Scientist: How does a small helical protein grip a surface where greasy side chains lie right beside charged ones? The target is a SpoVT-AbrB domain-containing protein from Cytobacillus firmus, and the binder has 64 residues.

Target: MYVKKLTKNGQILLPAAIYRLLGIKDGEFVFIYEEDNQLVVSNLPEDDHLNKCIFRNGKLSIPMELRNILKIDTNTLLLLQAYPEKGFIKIMKFIENQAHNLEHGL

Starting binder: ESITTAEMMKILEQLIAQLKKEIAEAEKEMEEGEEEDEDEEEDIEQMKELLKELEKYLEKLKSQ

Colleague: It has to cover the nonpolar patches while giving nearby charges suitable partners, here using two helices. Every structure and outcome we discuss is computed, and none comes from an assay.

Scientist: True or false: with L15E, Q18I and E29F, the binder is predicted to bind less well than the starting design, our parent sequence.

Colleague: True, far less well, and the mutant has no reliable placement. In the parent's first helix, L15 nestles against the target's M1, Y2, V3 and L79, Q18 lies against target Y2, and E29 forms a salt bridge with target R20. Burying a charge at 15 is probably costly, though any of these swaps could contribute.

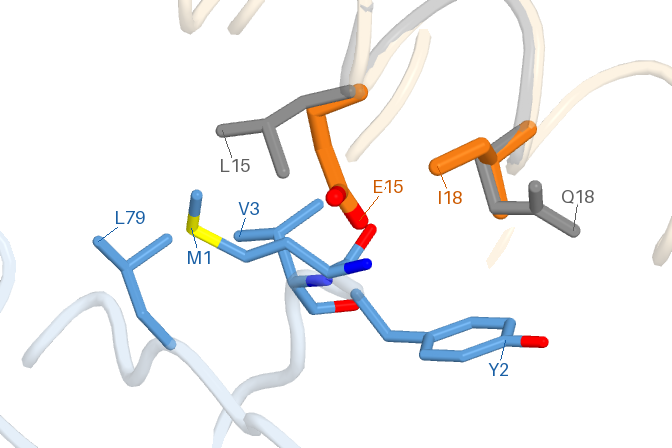
L15E and Q18I near target M1, Y2, V3 and L79, with the mutant overlaid on the parent's pose, old side chains gray, new ones orange and target residues blue. Here and below, any dashes link polar atoms that lie close in one sampled model; some don't hold up in repeat predictions, and the text doesn't count them.

Scientist: Would E53I make a stronger or weaker predicted binder?

Colleague: Weaker, it seems. E53, in the second helix, pairs with the target's K5, whereas isoleucine only grazes K5 and L77. Contacts appearing elsewhere apparently cannot make up for the lost salt bridge.

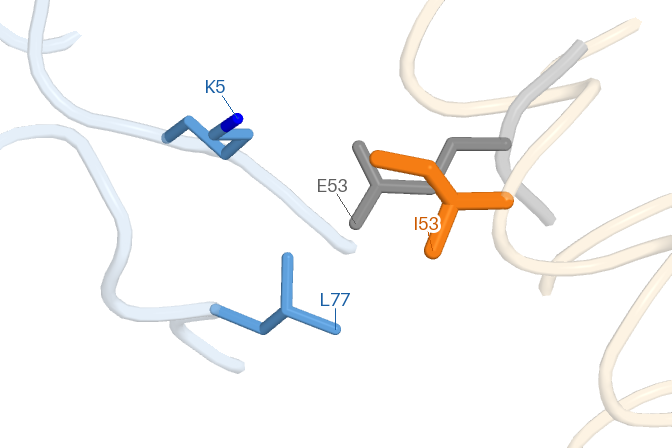
E53I beside target K5 and L77.

Scientist: Is the target expected to be bound less tightly after L15I, E22Y and E53L?

Colleague: Yes, much less, with no dependable pose. The binder gives up the salt bridges from E22 to target K4 and from E53 to target K5. Isoleucine also branches closer to the backbone than leucine and may fit the patch at 15 poorly. These effects cannot be separated.

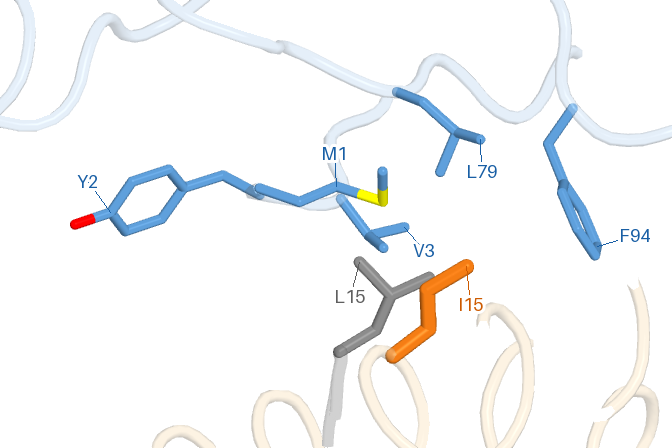
L15I among target M1, Y2, V3, L79 and F94.

Scientist: True or false: I3L, I11L and D39E lower the predicted affinity.

Colleague: False, it rises. In the second helix, D39 hardly reaches the target's N57 and K59, while the longer E39 hydrogen-bonds to N57 and forms a salt bridge with K59. Position 11 stays against target F94, and position 3, in the opening loop, still lacks a steady partner. The extra reach is a plausible explanation, though unproven alone. All three swaps enter the parent sequence.

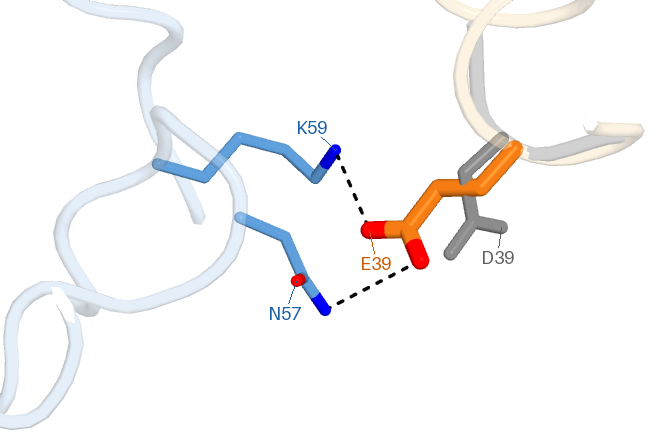
D39E beside target N57 and K59.

Scientist: Do Q18Y, Q46N and M47R give a stronger or weaker candidate for binding?

Colleague: Far weaker, by prediction, and its position is uncertain. In the parent's second helix, Q46 hydrogen-bonds to the backbone of target K5 and L6, and M47 touches target L13. Asparagine may fall short, arginine brings charge toward a leucine, and tyrosine at 18 may crowd target Y2.

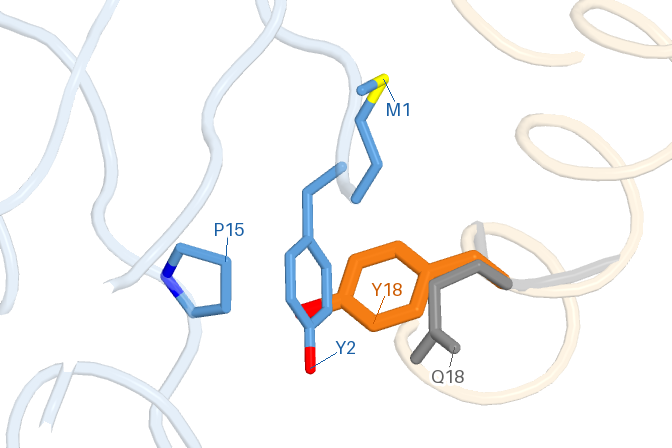
Q18Y near target M1, Y2 and P15, with the mutant overlaid on the parent's pose.

Scientist: Will modelled binding loosen after L15S, L19F and D43S?

Colleague: Yes, greatly, and no convincing complex emerges. Serine is probably too small and polar to replace L15, and at 43 it cannot keep the salt bridge to target K59. Phenylalanine adds bulk where L19 just brushes target V3.

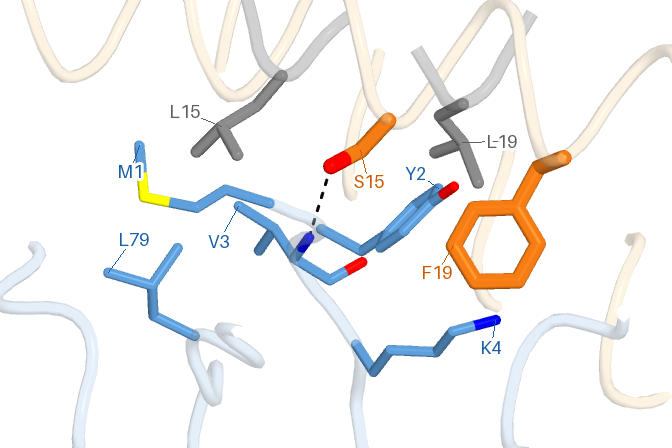
L15S and L19F near target M1, Y2, V3, K4 and L79.

Scientist: True or false: with M8W, Q18M and E39Q, predicted binding falls below the parent's.

Colleague: True, far below. In the first helix, W8 extends from the target's F94 to I95 and Q98, and M18 meets M1 instead of Y2. Neutral Q39 loses the K59 salt bridge and hydrogen-bonds to target Y19. The binder shifts, and its L15 leaves target M1 and Y2, so the tryptophan's broader contact may come at the expense of the overall fit.

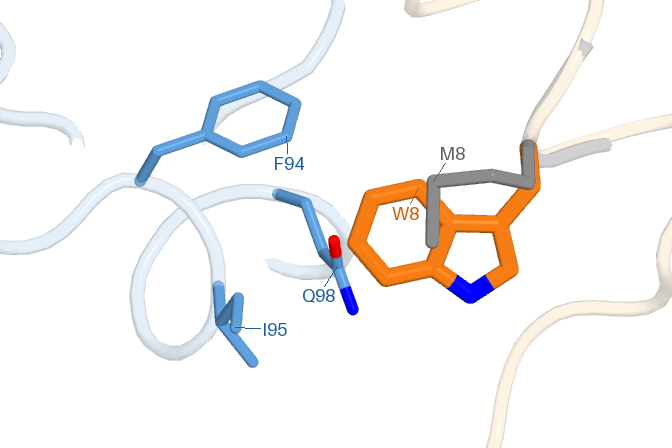
M8W near target F94, I95 and Q98, with the old binder overlaid on the new pose.

Scientist: Is a mutant with L3M, L50I and L54V a stronger or weaker prospect?

Colleague: Neither; predicted binding is about equal. In the second helix, I50 keeps leucine's contacts with target V3, K4 and K5, while the smaller V54 scarcely reaches V3. M3 skims target Q98. Other contacts come and go, including the loss of binder E29's bridge to R20, which suggests that pair is dispensable here. The parent stays.

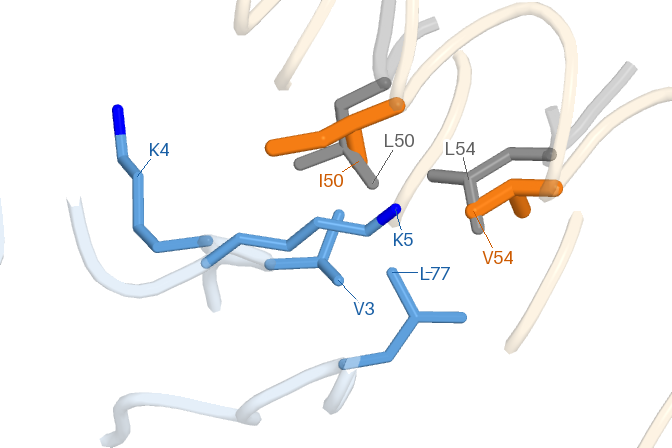
L50I and L54V near target V3, K4, K5 and L77.

Scientist: Is the computed grip looser after E22M alone?

Colleague: Yes, far looser, with no trustworthy pose. E22, in the first helix, rests against target P15 and pairs with K4. Methionine offers similar length without the charge, so the carboxylate is probably what matters.

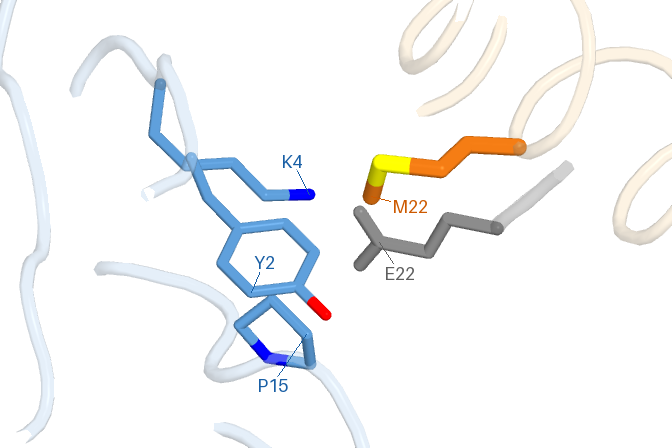
E22M near target Y2, K4 and P15.

Scientist: True or false: L54I weakens predicted binding.

Colleague: False, it is about as good. Isoleucine keeps the contact with target V3 and adds L77, but that brings no clear gain, and the parent keeps leucine.

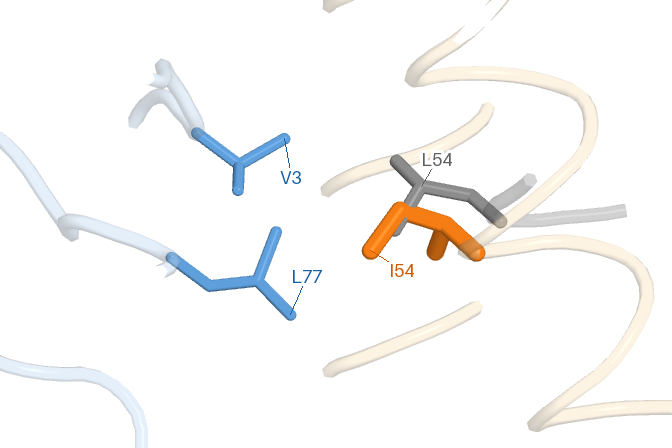
L54I beside target V3 and L77.

Scientist: Would D43Q, L54R and Y57Q strengthen or weaken binding in the model?

Colleague: Weaken it sharply, leaving the placement unresolved. Q43 lacks the charge to pair with target K59, and R54 puts a charge where leucine covers target V3. Y57, late in the second helix, has only a faint contact with target F94 to lose, so I suspect the other two more.

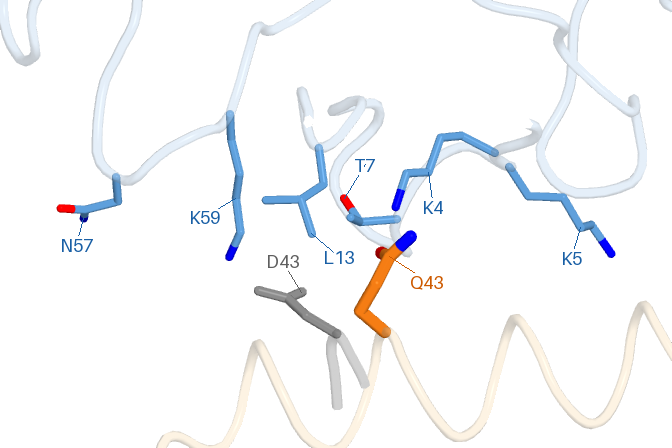
D43Q near target K4, K5, T7, L13, N57 and K59.

Scientist: Should we expect a looser complex after L3Y, M8E and L11A?

Colleague: Yes, much looser, without a credible pose. The binder's M8 and L11 both lean on target F94. A charge at one and a tiny side chain at the other probably leave that ring poorly covered. L3 has no steady contact, so the tyrosine's part is unclear.

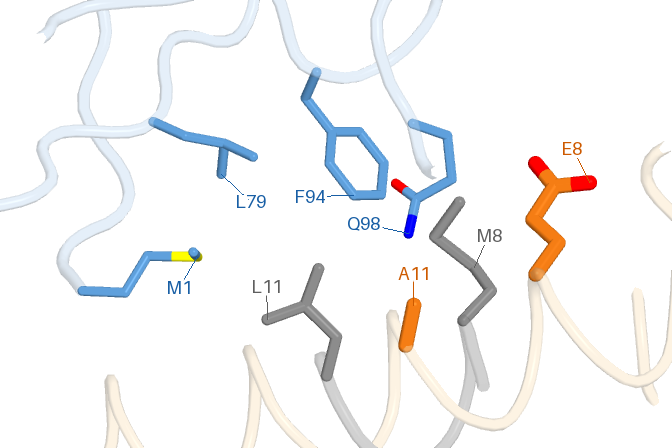
M8E and L11A near target M1, L79, F94 and Q98.

Scientist: True or false: S2Y, L15F and Q46K reduce the expected affinity.

Colleague: True, severely, and the mutant finds no settled position. Phenylalanine is nonpolar but may be too bulky for L15's niche. Lysine at 46 replaces a backbone hydrogen-bond partner with a positive charge near target K5. S2, in the loop, has no lasting contact to give up.

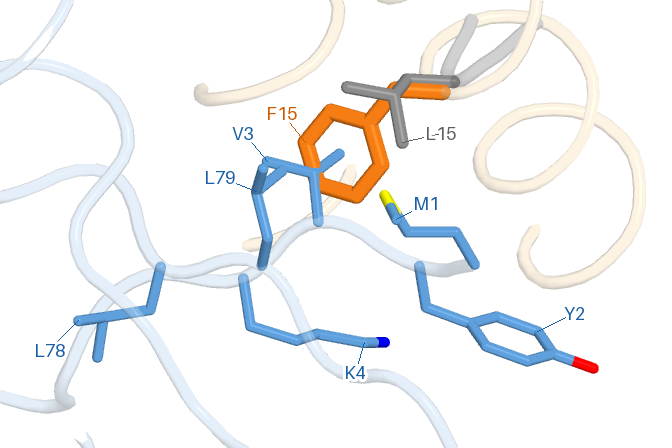
L15F near target M1, Y2, V3, K4, L78 and L79, with the mutant overlaid on the parent's pose.

Scientist: Stronger or weaker with S2N, M9I and Q18N?

Colleague: Neither; the prediction hardly moves. N18 stays against target Y2 and adds a hydrogen bond to the backbone of M1, so a shorter amide seems acceptable. N2 only skirts target Q98 and N101, and position 9 stays out of contact. The parent is unchanged.

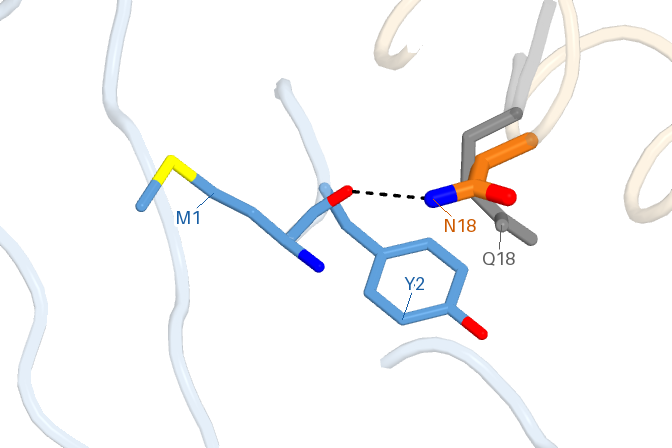
Q18N beside target M1 and Y2.

Scientist: Is the target predicted to be held less tightly after M8Q, Q46H and Y57K?

Colleague: No, more tightly. Q8 trades the contact with target F94 for a hydrogen bond to N97. H46 keeps the hydrogen bond to K5's backbone, loses the one to L6, and lies against K5 and T7. K57 replaces tyrosine's faint contact with a salt bridge to target E96 and a contact with L77. The pose shifts too, and the binder's E1 bonds backbone to backbone with target A99. No single swap can take the credit, and all three join the parent sequence.

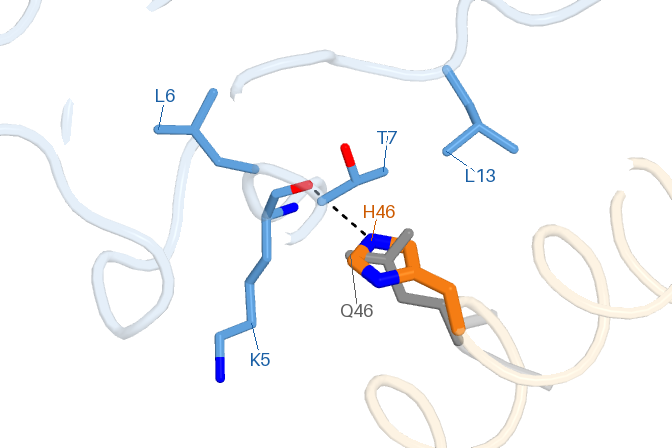
Q46H near target K5, L6, T7 and L13.

Scientist: True or false: L15I, E39R and E53N leave modelled binding worse than the new parent's.

Colleague: True, far worse, with no pose to rely on. R39 would set a positive charge against target K59, N53 gives up the salt bridge to target K5, and isoleucine again reshapes the contact at 15. Each is a plausible cause.

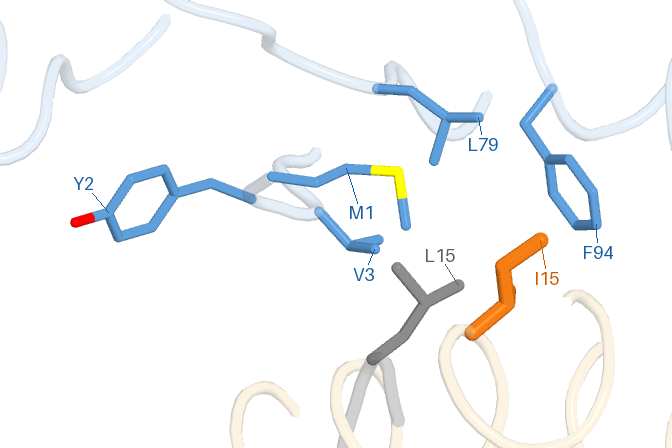
L15I among target M1, Y2, V3, L79 and F94.

Scientist: Would L54I on this parent be a stronger or weaker candidate?

Colleague: Stronger, the predictions say. Both leucine and isoleucine now touch target V3 and L77, so the contacts do not explain the gain. The same swap was neutral earlier, and its shape may suit the shifted pose better. I54 is carried forward.

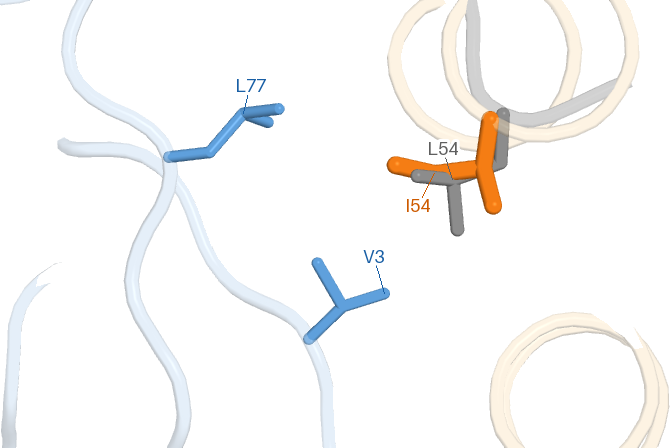
L54I beside target V3 and L77.

Scientist: Will predicted binding slacken after Q14H, E31A and M47L?

Colleague: Yes, greatly. None of these helical positions has a steady contact in the current parent. L47 gains one with target L13, H14 grazes target M1, and A31 touches nothing on the target. Meanwhile, the binder's L3 loses its hold on N97 and Q98, and its E39 loses the hydrogen bond to N57. Those distant losses may matter, but their cause is unclear.

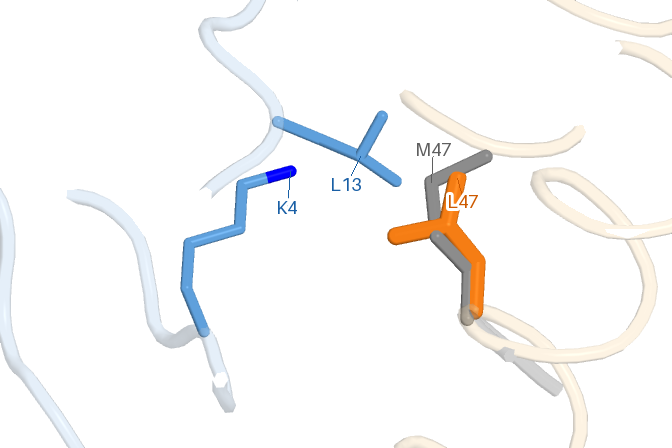
M47L near target K4 and L13.

Scientist: Which design comes out best overall?

Colleague: The one carrying I3L, M8Q, I11L, D39E, Q46H, L54I and Y57K. It is predicted to bind far better than the start, with a confidently modelled interface.

Final binder: ESLTTAEQMKLLEQLIAQLKKEIAEAEKEMEEGEEEDEEEEEDIEHMKELLKEIEKKLEKLKSQ

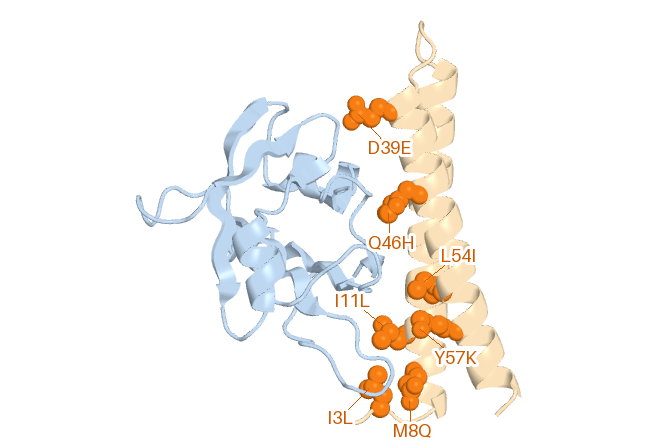
The final complex, with the target pale blue, the binder pale orange and side chains that differ from the start shown as orange spheres.

Scientist: So what does this target want from a binder?

Colleague: The predictions favor a nonpolar center with matched charges around it. Binder L15 covers target M1, Y2, V3 and L79, while L11 and L12 cover F94. Medium aliphatic side chains at 50 and 54 meet V3, with isoleucine preferred at 54 in the final setting.

Around them, they favor acids facing the target's lysines: E22 for K4, E53 for K5, and E39 and D43 for K59. Single swaps support E22 and E53 most directly. An amide suits 18, and Q8, H46 and K57 are favored as a set, meeting target N97, the K5 backbone and E96 respectively.

They argue against trading those acids for nonpolar residues or putting charge into the nonpolar center. Replacing L15 also looks risky, since every mutant that does so fares far worse in the predictions, although always with other swaps alongside.